Biochemist: The target is an EthD family reductase from Spongiibacter, possibly a single domain of it: MIKVSISYFRSDDGCFDHDYYLSTHIPMVKEVLGDVCVRCEIDKGMFGAKSEQQAEVVAAVQLYVTSVDDFNEKFSVAQKAIIRDIKNYTNIMPSMQFSEVVSL

The starting design is an antibody Fv: VH: EVQLVESGGGLVKPGGSLRLSCAASGFTVSEAFMNWVRQAPGKGLEWVGRILPKEYGGPTDYAAPVKGRFTISRDDSKNTLYLQMNSLKSEDTAVYYCTTEKVRGGTILGMAYWGQGTLVTVSS VL: QSVLTQPPSVSGAPGQRVTISCTGSSSNMRPGHSVYWYQQLPGTAPKLIIYGNTKRASGVPDRFSASKSGPSASLAITGLQAEDEADYYCQSTDISLNGGGVFGTGTKVTVL

Predicted complex (target, then binder):
């Protein structure tokens, strides 16, 4: 199983609209992916290792997908629409990574 | 040093067409967040449209008054941004600025760099 | 097209404080949108003076300050000087424009 991790890192100048992300952006992404996305986890950063520390990741999504090729095929068709929506909820450029889920 | 130089403004009749150019130096246009902003004589600033970096597929978006008539493009080999203006109207009379947004630490910080502007006059 | 609402003008004597309001709507100045402020001297291009709601751009004196609260923002100039006489615009992002820019109506600051 392949996981696509998309993270937004804290910066002094960054801002993030969690309500829009959850209610509008992620549903659009899931609609684009359809059956390629088998599981979706959306995270809102709380705090670091200690509760007085700010979270390093402000927001993230974990997309569990059937394969890298399946994800890229769906994403490439809708890439422009997905990317243009980012400025509706944040000025932070996302960080994206593919991972293989090796068990637990 | 970031520099932006607009050109191609002039007098044009209603219904006509004009293409503005924005020559950039000190950065790569295809990697940048580029905007066109206009200002009618004695009036305020108005956002016209934008193009996103090439790595994002270069999507464009436009303000309602110009959508369908104006087209933003770029030529990577010339490091130049363009604004194609068709079906021009008297209300398109303005100084046109190109701008780029500053990016620091993966965060977009607003339109920090502006050209000097080029005047477009639409008059019969 | 959406605009942010600013007073048309404000004035003050040298050394005084002036404030400029900027009011948005449900489609702009959202939590994911920063407010920016631009100063435009006569006959020149706009200059970014405030970014990230509150932060001064390089070279901007600390007599300039700004804040944002919900759909409202404010620019304050203390110790008003003759060189501060200019037009001032707020700017943010608008979801009806797919994250495109939206400017305020502009405020002329006059130094008496």
């Amino acid at each position: 199983m392949i996981k696509v991790s998309i993270s937004y890192f804290r910066s002094d100048d960054g801002c993030f609209d969690h309500d829009y992300y959850l209610s509008t952006h992620i549903p659009m992404v899931k609609e684009v992916l359809g059956d390629v996305c088998v599981r979706c986890e959306i995270d809102k950063g709380m705090f670091g290792a200690k509760s007085e520390q700010q979270a390093e990741v402000v927001a993230a999504v974990q997309l569990y997908v059937t394969s890298v090729d399946d994800f890229n095929e769906k994403f490439s068709v809708a890439q422009k629409a997905i990317i243009r929506d980012i400025k509706n909820y944040t000025n932070i450029m996302p960080s994206m990574q593919f991972s293989e889920v090796v068990s637990l | 040093e970031v520099q932006l130089v607009e050109s191609g403004g002039g007098l044009v009749k209603p219904g006509g067409s004009l293409r503005l150019s924005c020559a950039a130096s000190g950065f790569t246009v295809s990697e940048a967040f580029m905007n066109w902003v206009r200002q009618a004589p004695g009036k305020g600033l108005e956002w016209v449209g934008r193009i996103l970096p090439k790595e994002y597929g270069g999507p464009t978006d436009y303000a309602a008054p110009v959508k369908g008539r104006f087209t933003i493009s770029r030529d990577d080999s010339k490091n130049t941004l363009y604004l194609q203006m068709n079906s021009l109207k008297s209300e398109d009379t303005a100084v046109y600025y190109c701008t780029t947004e500053k990016v620091r630490g993966g965060t977009i910080l607003g339109m920090a760099y502006w050209g000097q502007g080029t005047l477009v006059t639409v008059s019969s | 097209q959406s605009v942010l609402t600013q007073p048309p003008s404000v004035s003050g004597a040298p050394g005084q404080r002036v404030t400029i309001s900027c009011t948005g709507s449900s489609s702009n100045m959202r939590p994911g949108h920063s407010v920016y402020w631009y100063q435009q001297l006569p006959g020149t291009a706009p200059k970014l003076i405030i970014y990230g709601n509150t932060k001064r751009a390089s070279g901007v004196p600390d007599r300039f300050s700004a804040s944002k609260s919900g759909p409202s923002a404010s620019l304050a100039i203390t110790g008003l000087q003759a060189e501060d006489e200019a037009d001032y615009y707020c700017q943010s992002t608008d979801i009806s424009l797919n994250g495109g820019g939206v400017f305020g109506t502009g405020t002329k600051v006059t130094v008496l």

How does it sit?

Structural biologist: All the structures and binding effects here are computed, not measured. Binder residues carry HC for heavy chain or LC for light chain, unprefixed residues are the target's, and numbering is sequential along each chain.

HC CDR2 lies against the target helix bearing K80, I83, R84 and K87, while LC CDR3 reaches N88 at its end. HC CDR3 makes backbone hydrogen bonds with N91 and M93 in the following loop. An acidic target loop containing D12, D13 and D17 faces HC R104, LC K55 and LC R30.

Biochemist: Is predicted binding gained or reduced with HC Y56F and HC E101D together?

Structural biologist: Reduced. HC F56 still rests on I83 and M93, and HC D101 keeps the salt bridge to K87, so the contacts don't explain it. Either the missing hydroxyl or the shorter acid could be responsible.

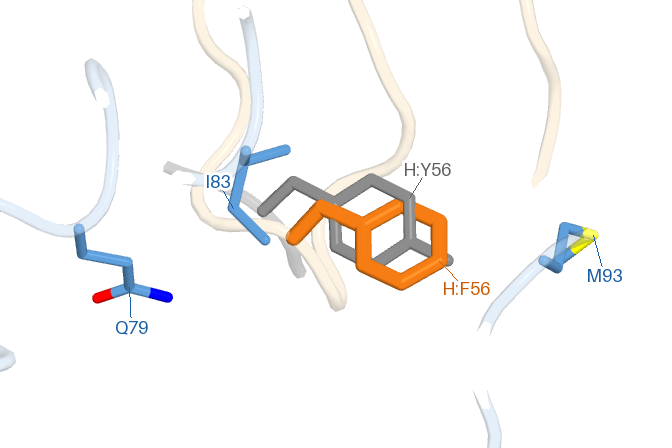
HC Y56F near target Q79, I83 and M93, with the old side chain gray, the new one orange and target residues blue. Here and below, any dashes link polar atoms that lie close in one sampled model; the discussion ignores those that don't recur across predictions.

Biochemist: Is the LC I95D design expected to keep, gain or lose binding?

Structural biologist: Likely to lose a great deal. LC I95, in CDR3, packs against Y20 and N88, whereas aspartate hardly reaches them. LC H33 and LC K55 also lose hydrogen bonds to the target backbone. A small, charged group seems a poor replacement for hydrocarbon beside an aromatic ring.

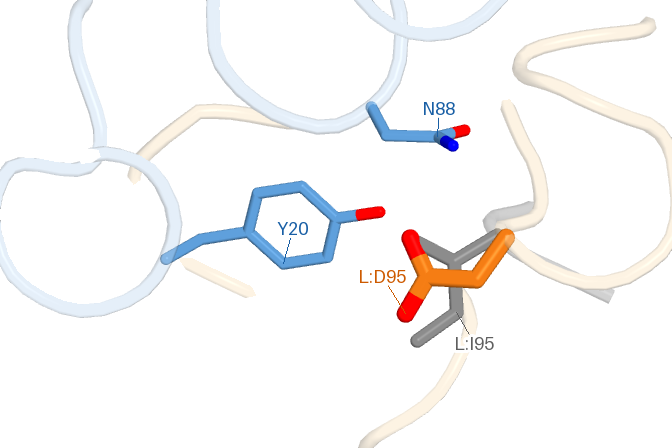
LC I95D beside target Y20 and N88.

Biochemist: Label LC N98D as a predicted gain, loss or neutral.

Structural biologist: Loss. Both side chains lie against R84, but the aspartate forms no salt bridge. HC D61 already pairs with that arginine, so another acid may pay for shedding water with little in return.

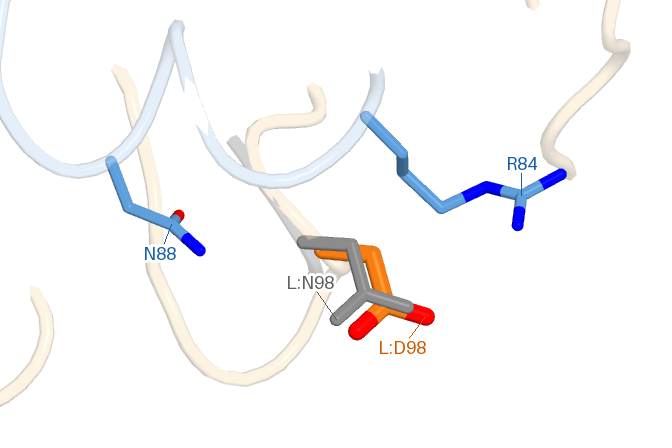
LC N98D with target R84 and N88.

Biochemist: Does modelled binding rise or fall with HC F33L?

Structural biologist: It falls. This CDR1 phenylalanine lies against K87 and M93, and leucine makes no lasting contact with the target. The ring's reach and flat face probably matter, beyond simply being hydrophobic.

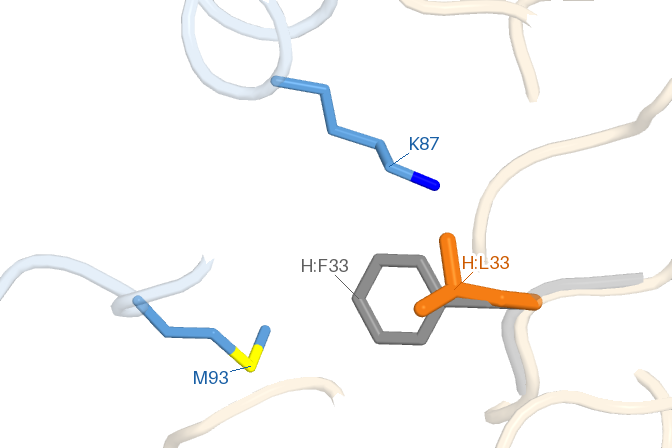
HC F33L with target K87 and M93.

Biochemist: What is expected of HC L52Y: keeping, gaining or losing binding?

Structural biologist: Likely gaining. The CDR2 leucine only grazes I83 and R84, while tyrosine packs against both and against K87. HC P59 also settles onto R84. Arginine and lysine have long hydrocarbon stems, which plausibly suit a broad ring. This becomes the best design so far, and later swaps build on it.

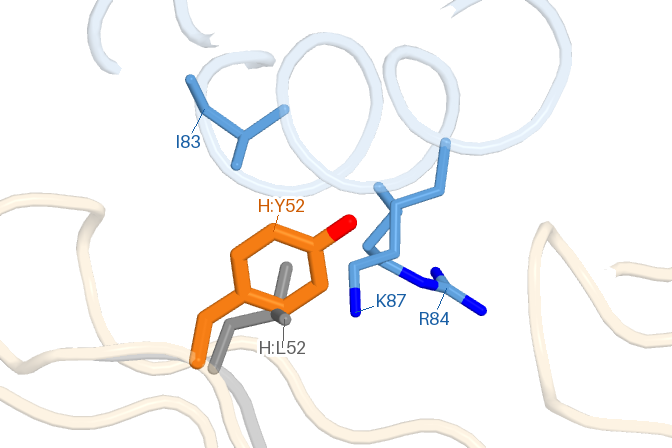
HC L52Y with target I83, R84 and K87.

Biochemist: How would you label HC G106R: predicted gain, loss or neutral?

Structural biologist: Gain. Glycine at this CDR3 position offers just a backbone hydrogen bond to M93. Arginine keeps it, lies along M93, P94 and S95, and hydrogen-bonds to the backbone of P94. The benefit seems to come from length and a polar tip, since no salt bridge forms. The best design so far now carries HC Y52 and HC R106.

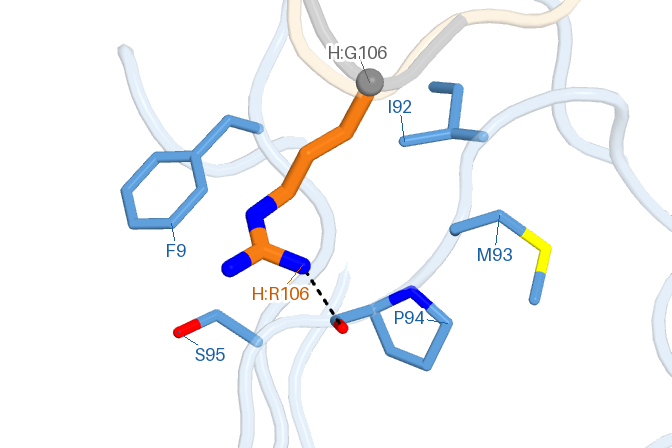
HC G106R with target F9, I92, M93, P94 and S95.

Biochemist: Is computed binding gained or reduced with HC R104Y?

Structural biologist: Neither; it's about unchanged. The CDR3 salt bridge to D13 disappears, and tyrosine finds no stable partner. That bridge may be worth little, perhaps because LC K55 also pairs with D13. The swap isn't kept.

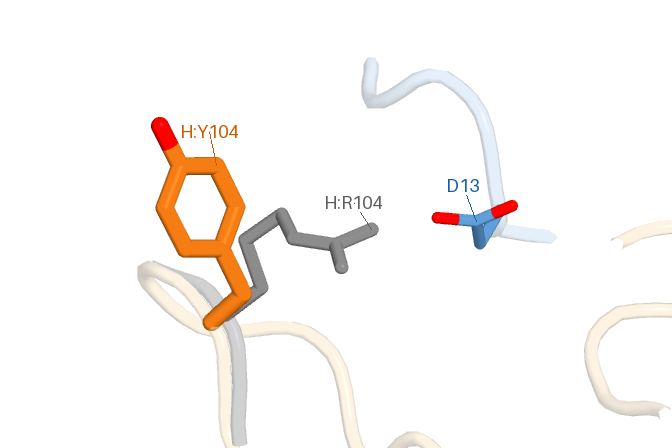
HC R104Y and target D13.

Biochemist: On the best design so far, is LC I95D expected to keep, gain or lose binding?

Structural biologist: Likely to lose it, though less severely than before. Aspartate now rests on N88 but gives up the isoleucine's contact with Y20, and LC H33 loses its hydrogen bonds to the K87 and N88 backbone. LC R30 moves onto Y20, apparently without making up the difference.

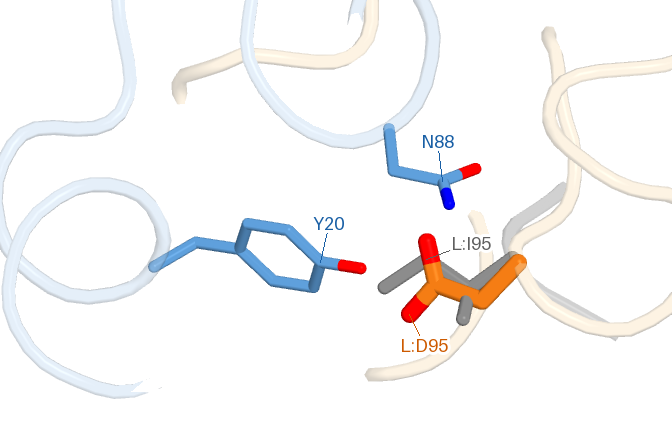
LC I95D with target Y20 and N88.

Biochemist: Give LC Y36N a label: predicted gain, loss or neutral.

Structural biologist: Neutral. This CDR1 tyrosine merely brushes N91, and asparagine has no steady contact, so there was probably little to lose. The tyrosine stays.

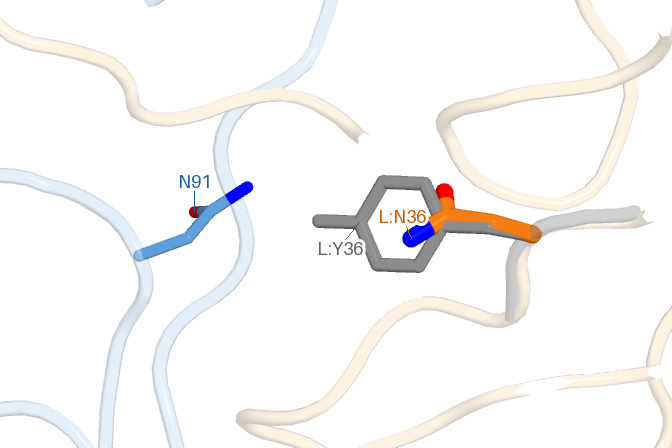
LC Y36N and target N91.

Biochemist: Does LC G32Y raise or reduce predicted binding?

Structural biologist: It reduces it sharply. The CDR1 glycine sits just within reach of C15 to D17 on one side and Y89 to N91 on the other. Tyrosine packs on F16 and D17, but LC P31 comes off D17, LC H33 loses its bond to the K87 backbone, and LC T93 leaves K87. I infer that the ring is too bulky here and displaces its neighbours.

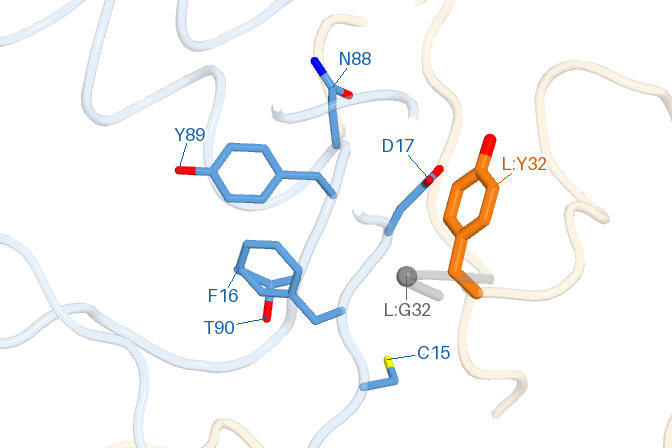
LC G32Y among target C15, F16, D17, N88, Y89 and T90.

Biochemist: With HC T107A and LC G99A together, should we expect binding to be kept, gained or lost?

Structural biologist: Likely lost, by a wide margin. HC A107 still touches D13 but lacks the threonine's hydrogen bond to S11. LC A99 meets K87 but loses the glycine's backbone hydrogen bond to N88. HC R106 also slips off P94 and S95. Each swap removes a polar anchor, so I can't apportion the blame.

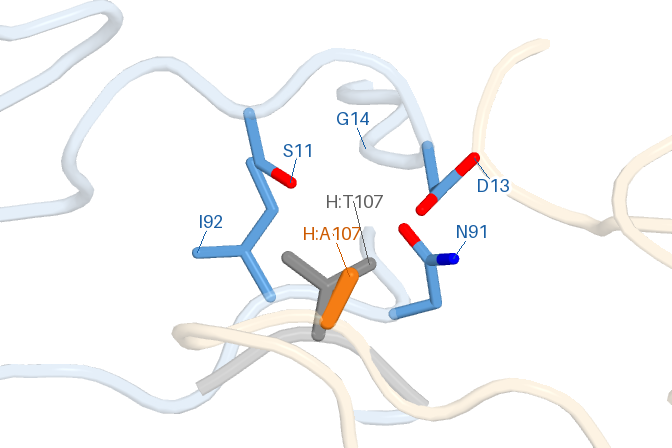
HC T107A with target S11, D13, G14, N91 and I92.

Biochemist: Classify HC Y56R as a predicted gain, loss or neutral.

Structural biologist: Loss. Tyrosine spans I83 and M93, whereas arginine holds only M93, and nearby HC P59 also leaves I83. This hydrophobic patch probably suits a ring better than a flexible, charged chain. A ring alone may not suffice, given the earlier loss with phenylalanine, though that came with another swap.

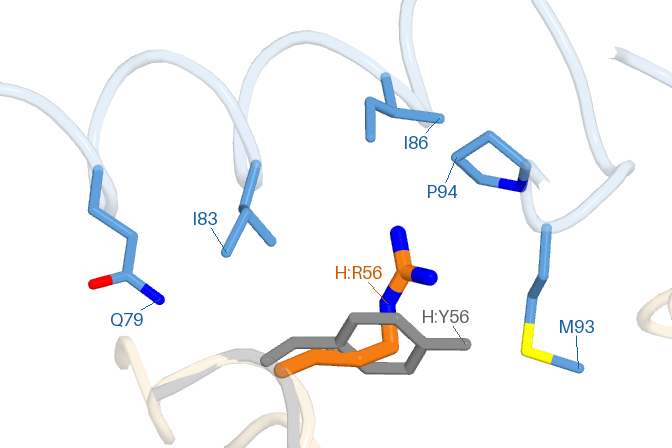
HC Y56R with target Q79, I83, I86, M93 and P94.

Biochemist: Is modelled binding gained or reduced by combining HC T107N with LC G32Y?

Structural biologist: Greatly reduced. The complex has no reliable predicted arrangement, so I can't say what replaces the threonine's contacts with S11 and D13 or the glycine's light ones. LC G32Y is very costly alone, so this says little about HC N107.

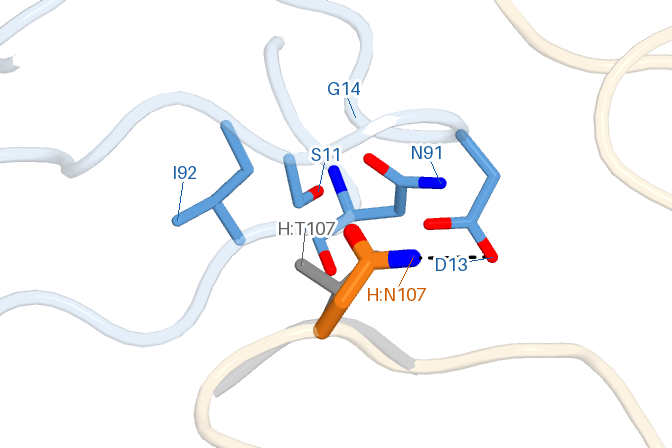
HC T107N with target S11, D13, G14, N91 and I92.

Biochemist: Is the HC E55V design likely to keep, gain or lose binding?

Structural biologist: Likely to keep it. Glutamate and valine both only skim Q79. This CDR2 position seems too peripheral for its charge to matter much, and the swap isn't adopted.

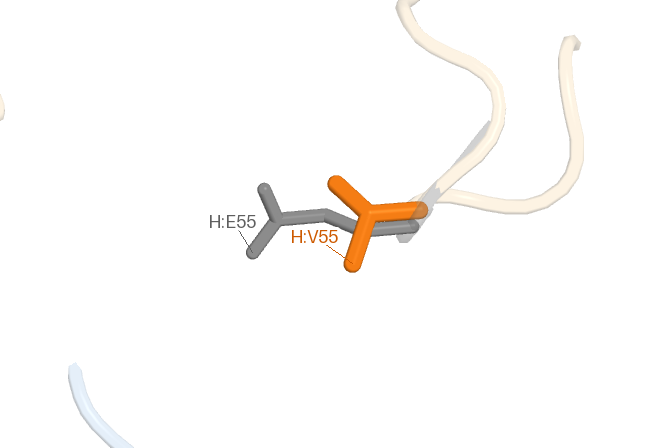
HC E55V, with no target residue close enough to be drawn.

Biochemist: Which predicted label fits HC G57T: gain, loss or neutral?

Structural biologist: Neutral. In the best design so far, this CDR2 glycine has only glancing contact with Q79 and K80. Threonine packs on Q79 and makes a backbone hydrogen bond to K80, and the contacts don't explain why that brings no clear benefit. The glycine stays.

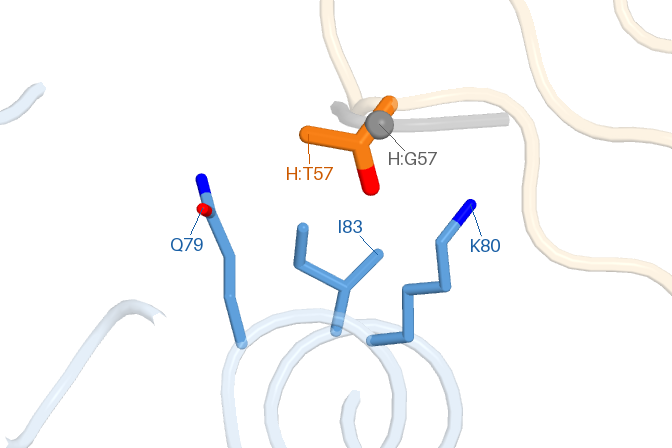
HC G57T with target Q79, K80 and I83.

Biochemist: Is predicted binding gained or reduced with LC Y51R plus LC T93Q?

Structural biologist: Gained. The framework tyrosine by now scarcely touches D13, while arginine packs against it and forms a salt bridge. LC K55 gives up its own bridge to D13 and its bond to the D12 backbone, resting against D12 instead. In CDR3, LC Q93 has less contact with K87 than threonine had. A better-placed positive charge is a plausible explanation, but neither swap is tested alone. Both join the best design so far.

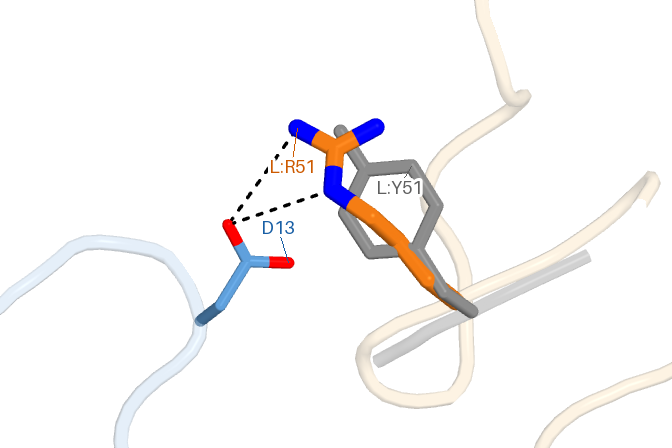
LC Y51R and target D13.

Biochemist: Would you expect HC R104H to keep, gain or lose binding?

Structural biologist: Likely to keep it. Histidine drops the salt bridge to D13 and makes no lasting contact, just as tyrosine did. With LC R51 now pairing with D13, this bridge again looks dispensable. The swap isn't carried forward.

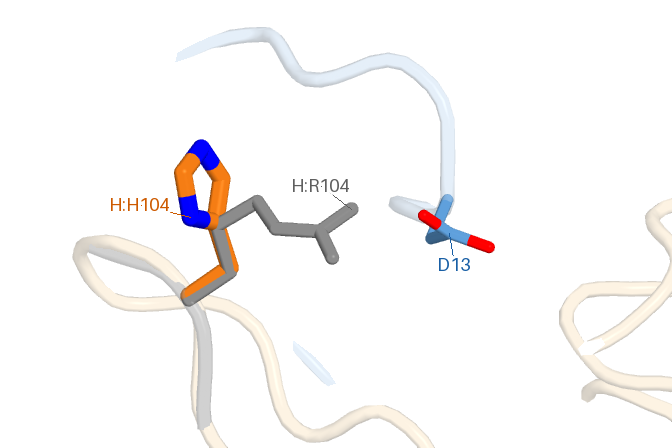
HC R104H and target D13.

Biochemist: Label LC H33F as a predicted gain, loss or neutral.

Structural biologist: Neutral. The CDR1 histidine hydrogen-bonds to the backbone of K87 and N88, whereas phenylalanine packs against N88. Packing may compensate for the bonds, which suggests their loss alone doesn't explain the earlier setbacks. The histidine stays.

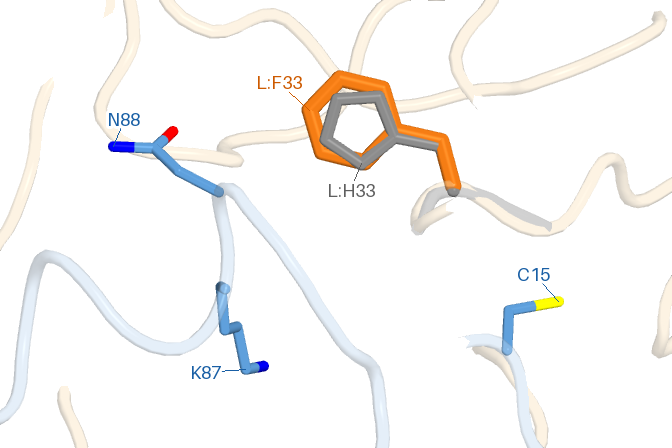
LC H33F with target C15, K87 and N88.

Biochemist: Which design is best overall?

Structural biologist: The one with HC L52Y, HC G106R, LC Y51R and LC T93Q. It has a confidently modelled interface and is predicted to bind far better than the start: VH: EVQLVESGGGLVKPGGSLRLSCAASGFTVSEAFMNWVRQAPGKGLEWVGRIYPKEYGGPTDYAAPVKGRFTISRDDSKNTLYLQMNSLKSEDTAVYYCTTEKVRGRTILGMAYWGQGTLVTVSS VL: QSVLTQPPSVSGAPGQRVTISCTGSSSNMRPGHSVYWYQQLPGTAPKLIIRGNTKRASGVPDRFSASKSGPSASLAITGLQAEDEADYYCQSQDISLNGGGVFGTGTKVTVL

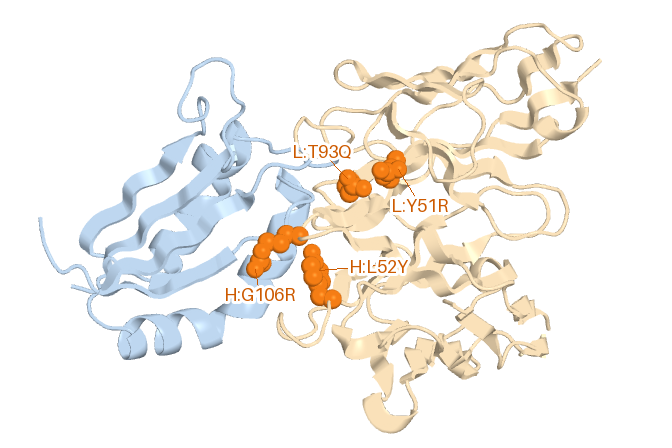
The final complex, with the target pale blue, the binder pale orange and side chains that differ from the start as orange spheres.

Biochemist: So what does this target want from a binder?

Structural biologist: The predictions favor aromatic rings at HC 33, 52 and 56, covering I83, M93 and the stems of R84 and K87. They favor a long side chain with a hydrogen-bonding tip at HC 106, running along M93 to S95, and hydrophobic isoleucine at LC 95, near Y20 and N88. Arginine at LC 51 facing D13 is favored too, though seen only alongside LC Q93.

They also support keeping glycine at LC 32 and, on evidence from paired swaps, HC T107, LC G99 and HC E101. HC 55, 57 and 104 and LC 33 and 36 tolerate the swaps tried, without a clear gain. What they disfavor is aspartate at LC 95 or 98, leucine at HC 33, arginine at HC 56, and a bulky ring at LC 32, where the target's loops leave little room.